An antibody Fv against a bacterial GIY-YIG domain-containing protein

We begin with an antibody Fv that rests both its variable domains against the strands, loops and C-terminal helix of a bacterial GIY-YIG domain-containing protein. Every structure and binding outcome here is a prediction, with no measurement behind it.

The target: MEYYVYIIYNEVHDKYYIGQTYSLEKRITEHNLGLSKYTSKYIGGWKMIYSEKFQTREDAMKRERFLKKQKSKNFYRKLANQFMGN

The starting design: VH: QVQLQESGPGLVKPSETLSLTCSISGVSMSGTLWSWIRQSPGKGLEWIGYILSSGLTSYNPSLKSRLTISVDTSKNQFSLKITSVTAADTAVYYCASKSYSGGGLRNYWGQGTPVTVSS VL: EIVLTQSPATLSVSPGGRASLSCRASQSILSYLSWYQQKPGQAPRLVIYGASRRATDISPRFSGSRSGTDFNLTISRMQSGDFAVYFCQQDYTFNYTFGQGTKLEIK

Backbone model:
């Protein structure tokens, strides 16, 4: 089973959110419909700017924790630029 | 109701600075991307950049070295400056907004203002 | 830079007919594609965003679709107000780009 760690960004509010899911497409749709408590303050406008695949939940959890610990918009922007090819 | 209106000189001499202001009514500036877009005859639309009410900007890389977008929330205005203009900067300039309400995208445009770069 | 290539450059359609406009992205932009309508002397007007979502007050005769990096705008039962220039625009990257436009004209 595959696990994903992702970063989504809301441009109009300049907000980043880091999460984990087994389905990227379903999860981004939930964020944009206001169905996630962590992002429901800002409904709509979320775009996936980074994702990374893992074979185990443990490795995905480690990576998610690492990304959250950075707490740096500059760090997340660098990852996004490399991921989106910019 | 939300209204955006561009203003500024319609004629600018080569090598000088193009300067425009967008005046906004009917909405708070927060939670919105405030954008400049231009359209030249035969070239279609070109995104110039945006600014948030916080002052955070994103610029078209091809223009970035000559480009400044600024915001004045006390006046409900944001502005565009392009330095060292040439004939290639002749266009109709639009200001526009992008925001979300209940998950739906809200997009408003000004009427556009023509700017000609000519000696 | 993401290049959006629109085709055809001009499309002629009879009133009451169906139009299909194409926009192809040079790389993946997921579903972050908008369509704008522009009539002579007017600012662009948002028609579709997110590849397939209609903007406020846009007729259900307008629909958008995505297959990979290929995007389509379909307009059924063409009315006089639908003849205009249409632009696609991507807002996936931090450098937004527009297609060069398709002119939809009366046949």
């Amino acid at each position: 089973m595959e696990y994903y760690v992702y970063i989504i960004y809301n441009e109009v509010h300049d907000k980043y959110y880091i999460g984990q899911t087994y389905s990227l497409e379903k999860r981004i749709t939930e964020h944009n419909l206001g169905l996630s408590k962590y992002t429901s303050k800002y409904i709509g406008g979320w775009k996936m700017i980074y994702s990374e695949k893992f074979q185990t939940r443990e490795d995905a959890m480690k990576r998610e924790r690492f990304l959250k610990k950075q707490k740096s918009k500059n760090f997340y922007r660098k990852l996004a630029n490399q991921f989106m090819g910019n | 109701q939300v209204q955006l209106q561009e203003s500024g000189p319609g004629l600018v001499k080569p090598s000088e600075t193009l300067s425009l202001t967008c005046s906004i009514s009917g909405v708070s500036m927060s939670g919105t991307l405030w954008s400049w877009i231009r359209q030249s005859p035969g070239k279609g639309l070109e995104w110039i950049g945006y600014i948030l009410s916080s002052g955070l900007t994103s610029y078209n890389p091809s223009l970035k070295s000559r480009l400044t977008i600024s915001v004045d929330t006390s006046k409900n205005q944001f502005s565009l400056k392009i330095t060292s203009v040439t004939a290639a900067d002749t266009a109709v300039y639009y200001c526009a907004s992008k925001s979300y309400s209940g998950g739906g995208l809200r997009n408003y445009w000004g009427q556009g203002t023509p700017v000609t770069v000519s000696s | 830079e993401i290049v959006l290539t629109q085709s055809p450059a001009t499309l002629s359609v009879s009133p009451g007919g169906r139009a299909s406009l194409s926009c192809r992205a040079s790389q993946s932009i997921l579903s972050y594609l908008s369509w704008y309508q522009q009539k002579p002397g007017q600012a662009p007007r948002l028609v579709i965003y997110g590849a397939s979502r209609r903007a406020t007050d846009i007729s259900p005769r307008f629909s958008g679709s995505r297959s990979g990096t290929d995007f389509n705008l379909t307009i059924s039962r063409m009315q006089s107000g639908d003849f205009a220039v249409y632009f696609c625009q991507q807002d996936y990257t931090f450098n937004y780009t527009f297609g060069q436009g398709t002119k939809l004209e009366i046949k």

Binder residues carry HC or LC, for heavy or light chain, and unlabelled residues are the target's. Numbering is sequential along each chain.

On the heavy side, HC Leu33, HC Leu52 and HC Tyr100 gather around Val12, while HC Tyr50 joins LC Tyr96 in hydrogen bonding to Glu11. The light chain follows Trp46 through Met48 and reaches the helix at Met84. This is our first baseline, the best design so far, on which each trial builds.

The first trial pairs HC Leu56Phe with HC Gly103Lys. The leucine grazes Asp14, and the glycine brushes Asn32, Ile43 and Gly44. Relative to the baseline, the pair makes a poorer predicted binder. The phenylalanine lies against Arg77, but the lysine finds no lasting partner, and LC Gln27 loses its hydrogen bond to the Met84 backbone. Either substitution could be responsible.

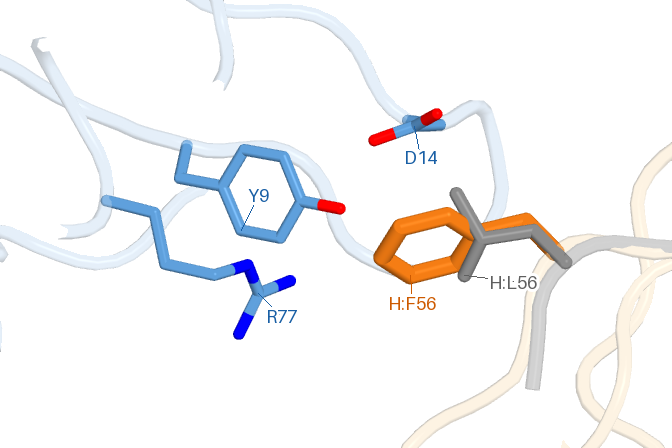
HC Leu56Phe is shown near Tyr9, Asp14 and Arg77, with the old side chain gray, the new one orange and target residues blue. These views use one predicted model apiece and draw its polar contacts as dashes; a bond that most other predictions lack is treated as absent in the text.

Next comes LC Phe94Glu. This phenylalanine nestles among Tyr9, Glu11, Lys47, Arg77 and Met84. The predicted consequence is that binding worsens sharply. No reliable placement emerges, plausibly because a broad ring gives way to a negative charge beside Glu11.

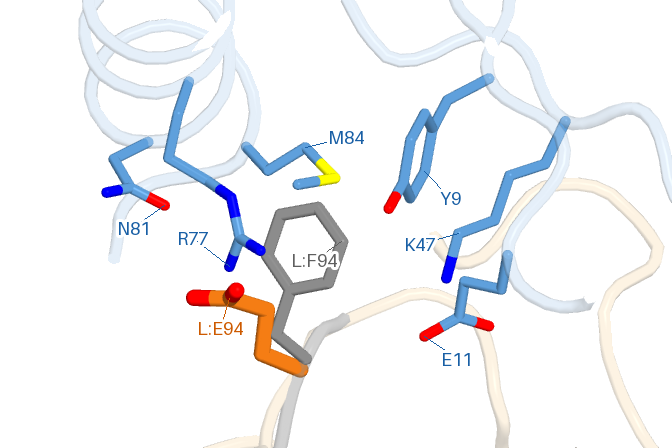
LC Phe94Glu is overlaid on the earlier pose, among Tyr9, Glu11, Lys47, Arg77 and Met84.

Now take HC Gly31Trp with HC Tyr50Trp. The glycine skims Val12 and His13, and the tyrosine leans on Glu11 and hydrogen bonds to it. Together they greatly weaken the modelled association. The complex becomes uncertain. Losing the hydroxyl may matter, as may the bulk of either tryptophan.

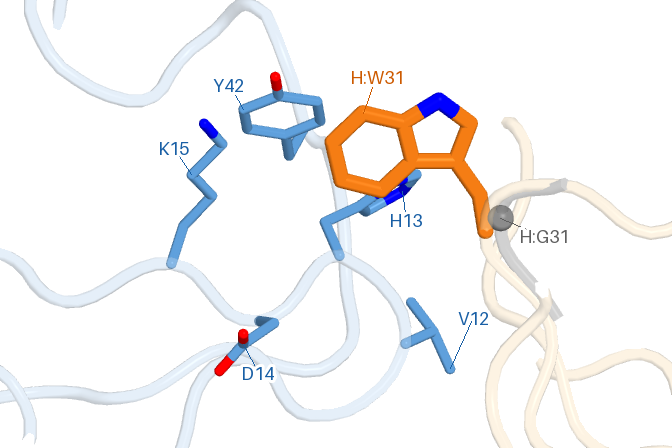
HC Gly31Trp is overlaid on the earlier pose, near Val12, His13 and Asp14.

HC Gly31Tyr and HC Gly103Arg replace the same lightly touching glycines, near His13 and Ile43 respectively. The computed effect is unfavorable. The tyrosine meets His13, but the arginine has no stable contact. Despite some gains elsewhere, LC Gln27 and LC Tyr92 lose their hydrogen bonds, suggesting a disturbed light-chain fit.

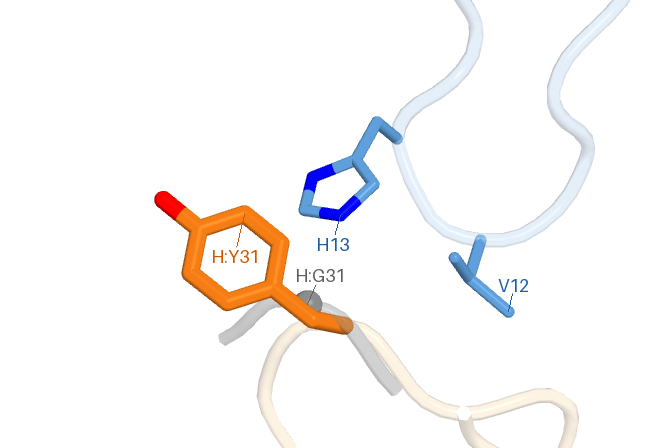
HC Gly31Tyr appears beside Val12 and His13.

Consider HC Gly102Ser with LC Phe94Ile. The glycine just reaches Ile43, and the phenylalanine spans the patch from Tyr9 to Met84. The prediction is a large regression from the baseline. The serine makes no consistent contact, the isoleucine only grazes Glu11, and LC Gln27 and LC Tyr92 again lose their hydrogen bonds. Probably a branched side chain cannot cover what the ring did, though the serine may contribute.

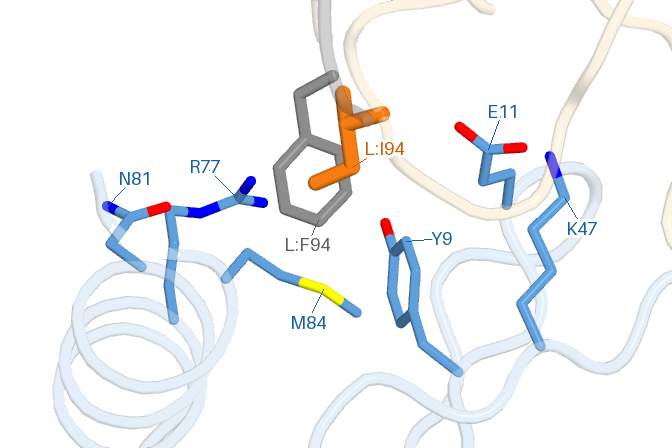
LC Phe94Ile is drawn with Tyr9, Glu11, Lys47, Arg77 and Met84.

LC Tyr32Met changes a residue that rests on Lys47 and hydrogen bonds to the Trp46 backbone. With it, the expected hold loosens greatly. No dependable binding geometry is found, suggesting that a flexible chain is a poor stand-in for a flat ring here.

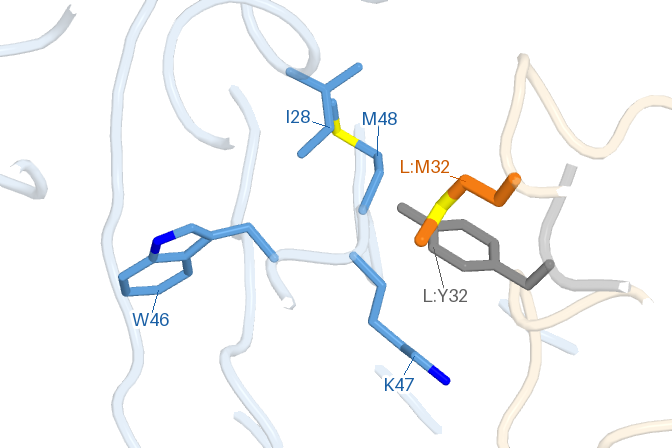
LC Tyr32Met is shown with Trp46, Lys47 and Met48.

With LC Phe94Trp we return to the ring among Tyr9, Glu11, Lys47, Arg77 and Met84. This makes a better predicted binder and becomes the baseline. Tryptophan keeps the packing against Tyr9, Arg77 and Met84 and adds a hydrogen bond to Asn81. Elsewhere, HC Leu56 settles against Asp14 and LC Tyr32 bonds to the Met48 backbone. The indole likely suits this patch by offering both an aromatic face and an NH donor.

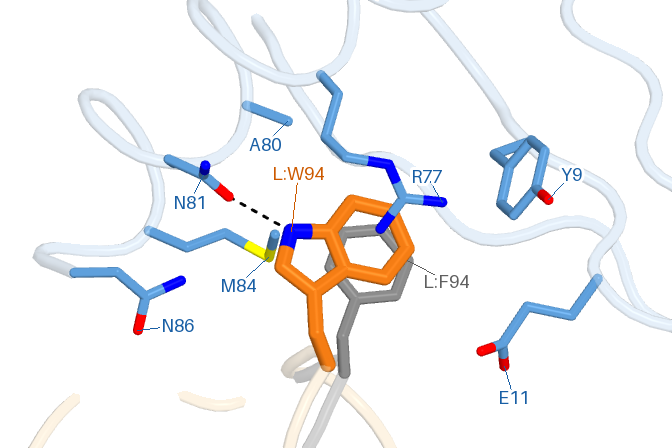
LC Phe94Trp appears among Tyr9, Arg77, Asn81 and Met84.

The next trial combines HC Gly103Asp and LC Asp91Asn. The glycine brushes Asn32, Ile43 and Gly44, and the aspartate's backbone bonds to Lys47. Here, predicted binding worsens. That backbone bond survives, but HC Asp103 has no steady partner and LC Tyr92 loses its bond to Met48. HC position 103 may prefer glycine's small size or flexibility, although it is never changed alone.

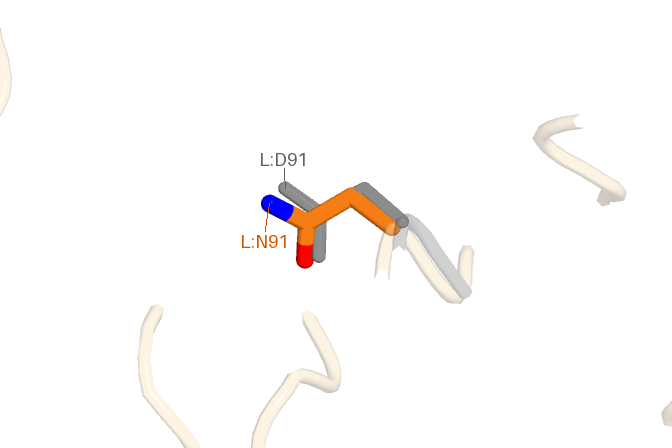
LC Asp91Asn is shown with no target residue close enough to draw.

HC Tyr100Ser replaces a ring lying across Val12, Gly44 and Gly45. It severely weakens the computed association, leaving no trustworthy placement. Glycines expose backbone that a ring can lie flat against, and serine is presumably too small to bridge these loops.

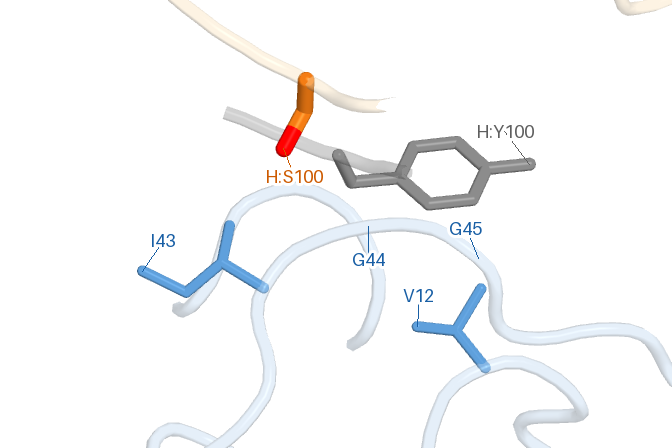
HC Tyr100Ser is overlaid on the earlier pose, by Val12, Gly44 and Gly45.

Now we pair HC Leu56Val with LC Thr93Arg. The leucine rests on Asp14, and the threonine lightly touches Lys47, Met84 and Asn86. The predicted effect is about neutral, so the baseline stays. Valine still meets Asp14, while arginine bonds to the Ile49 and Ala80 backbones, and LC Asp91 gains a salt bridge to Lys47. However, HC Tyr50 lets go of Glu11, HC Leu33 leaves Val12, and HC Lys98 approaches the like-charged Lys47. Gains and losses may cancel.

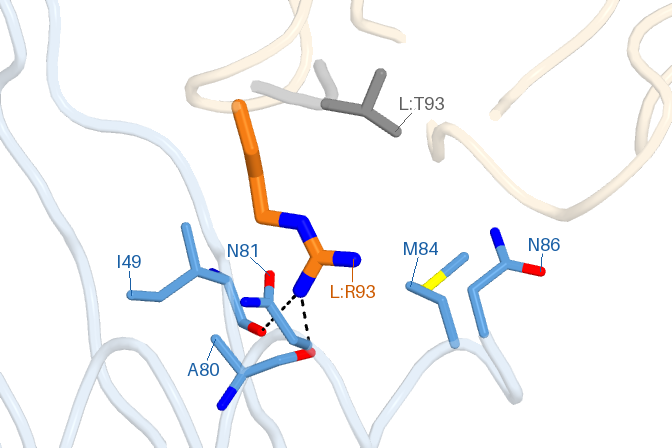
LC Thr93Arg is drawn with Ile49, Ala80 and Met84.

Next are HC Thr32Arg and LC Tyr32Trp. The threonine skims Val12, while the tyrosine lies on Lys47 and bonds to the Trp46 and Met48 backbones. The prediction is an improvement on the baseline, and both are carried forward. The arginine still only skims Val12. The tryptophan gives up those hydrogen bonds but spreads across Gly45, Trp46 and Lys47, while LC Trp94 loses its packing on Met84. Broader aromatic coverage could explain the gain, but we cannot separate the substitutions.

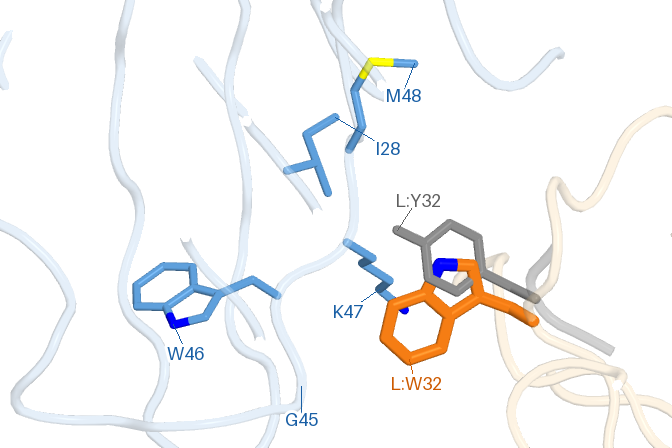
LC Tyr32Trp appears with Gly45, Trp46, Lys47 and Met48.

HC Tyr50Asp changes the tyrosine that presses against Glu11 and hydrogen bonds to it. The modelled hold becomes far looser, with no convincing arrangement of the complex. Aspartate removes both ring and donor, and probably repels the glutamate.

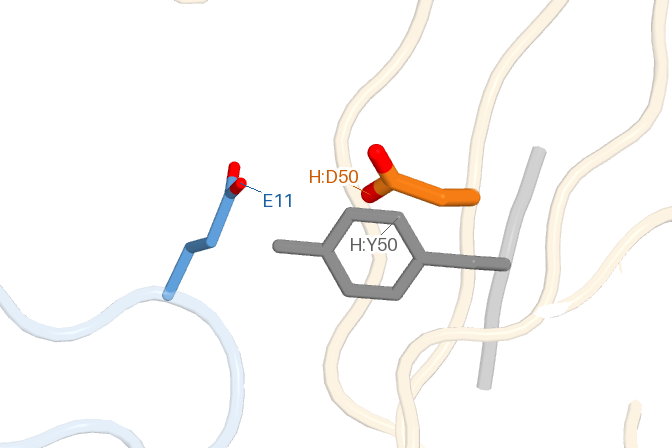
HC Tyr50Asp is shown beside Glu11.

HC Leu33Phe and HC Tyr100Ile both alter residues touching Val12, with the tyrosine also covering Gly44 and Gly45. They make a far poorer predicted binder, whose position is unresolved. The serine result makes the lost ring a likely cause, though crowding by phenylalanine may add to it.

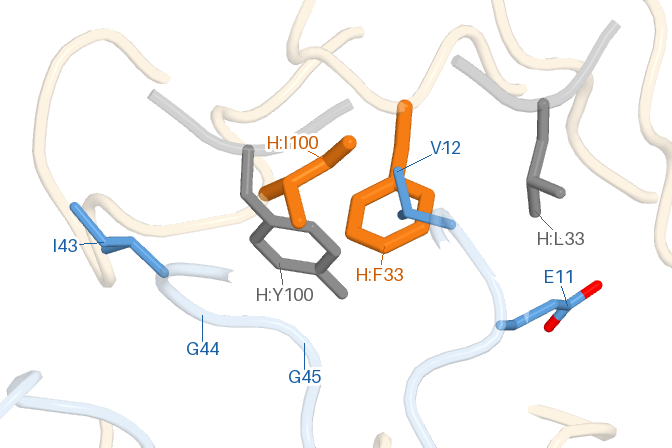
HC Tyr100Ile and HC Leu33Phe are drawn with Glu11, Val12, Gly44 and Gly45.

Consider the neighbors LC Asp91Glu and LC Tyr92Phe. Both original residues bond to Lys47 through their backbones, and the tyrosine also bonds to the Met48 backbone and rests on Met84. Computed binding worsens greatly. Glutamate keeps its backbone bond, but phenylalanine makes only glancing contacts. A new salt bridge from LC Arg66 to Glu25 and extra packing by LC Trp94 do not compensate. The missing hydroxyl is a reasonable suspect, though it is not tested alone.

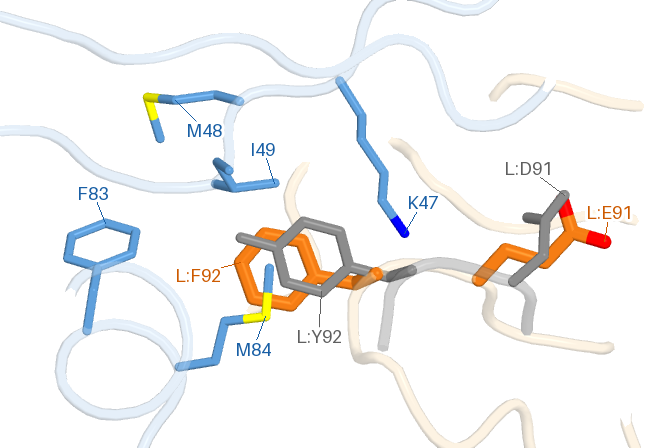
LC Tyr92Phe and LC Asp91Glu appear near Lys47, Met48, Phe83 and Met84.

Now take HC Leu52Arg with LC Gln27Arg. In this baseline the leucine only brushes Glu11, Val12 and Asp14, and the glutamine bonds to the Met84 backbone. The pair strengthens the predicted association and joins the baseline. HC Arg52 hydrogen bonds to Tyr9 and the Glu11 and Val12 backbones, and lies against Asp14. LC Arg27 bonds to the backbones of Met84 and Gly85. Long hydrogen bond donors seem to suit these loops, one of them acidic, though each arginine's share is unknown.

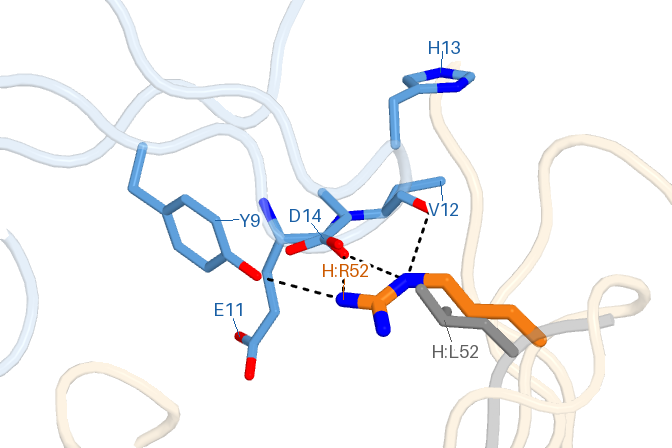
HC Leu52Arg is shown with Tyr9, Glu11, Val12 and Asp14.

HC Tyr100Arg and LC Arg27Leu replace the ring over Val12, Gly44 and Gly45 and the donor to Met84 and Gly85. The predicted effect is strongly unfavorable, and the Fv cannot be placed with confidence. Leucine's side chain cannot hydrogen bond, and arginine probably cannot mimic the ring's fit, so either loss may count.

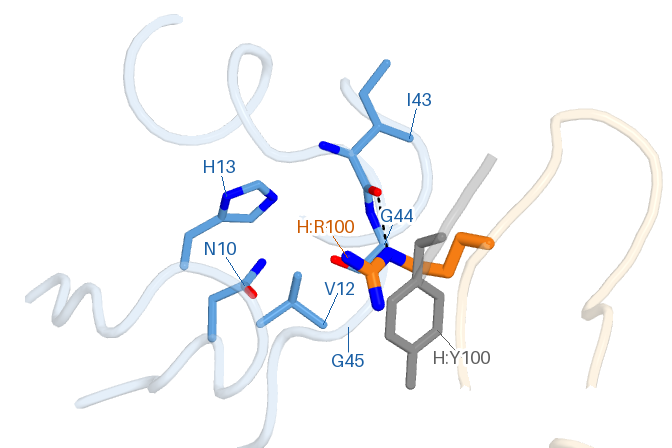
HC Tyr100Arg is drawn near Val12, Ile43, Gly44 and Gly45.

The best design overall therefore carries HC Thr32Arg, HC Leu52Arg, LC Gln27Arg, LC Tyr32Trp and LC Phe94Trp. It is predicted to bind far better than the start, with a confidently modelled interface.

Its sequence: VH: QVQLQESGPGLVKPSETLSLTCSISGVSMSGRLWSWIRQSPGKGLEWIGYIRSSGLTSYNPSLKSRLTISVDTSKNQFSLKITSVTAADTAVYYCASKSYSGGGLRNYWGQGTPVTVSS VL: EIVLTQSPATLSVSPGGRASLSCRASRSILSWLSWYQQKPGQAPRLVIYGASRRATDISPRFSGSRSGTDFNLTISRMQSGDFAVYFCQQDYTWNYTFGQGTKLEIK

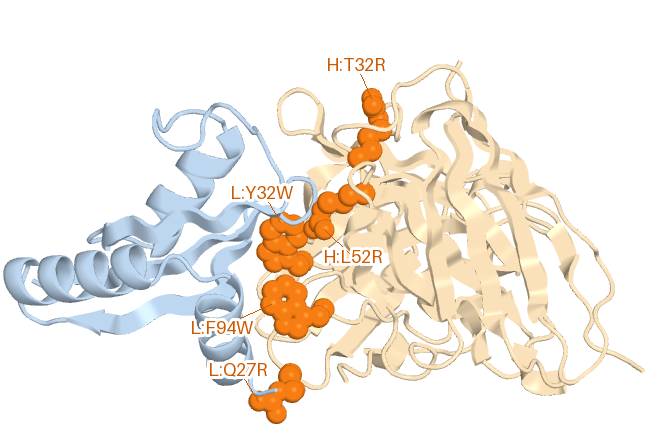
The final complex shows the target in pale blue and the binder in pale orange, with side chains that differ from the start as orange spheres.

So what does this target want? The predictions favor aromatic rings at LC 94, against Tyr9 and the helix, at LC 32, along Gly45 to Lys47, and at HC 100, over Val12 and the glycines. The best design uses tryptophan at both light-chain sites and tyrosine at the heavy-chain one, and only the gain from LC Trp94 is isolated. Around them, the predictions favor hydrogen bond donors: HC Tyr50 facing Glu11 alongside the untested LC Tyr96, LC Tyr92 at the Met48 backbone, and arginines, introduced together, at HC 52 and LC 27.

They argue against non-aromatic replacements for those rings, against acidic side chains beside Glu11 and, more tentatively, against charged residues in place of HC Gly103. They also suggest that a new contact is worth little if it costs the existing hold on Glu11, Val12 or Met48.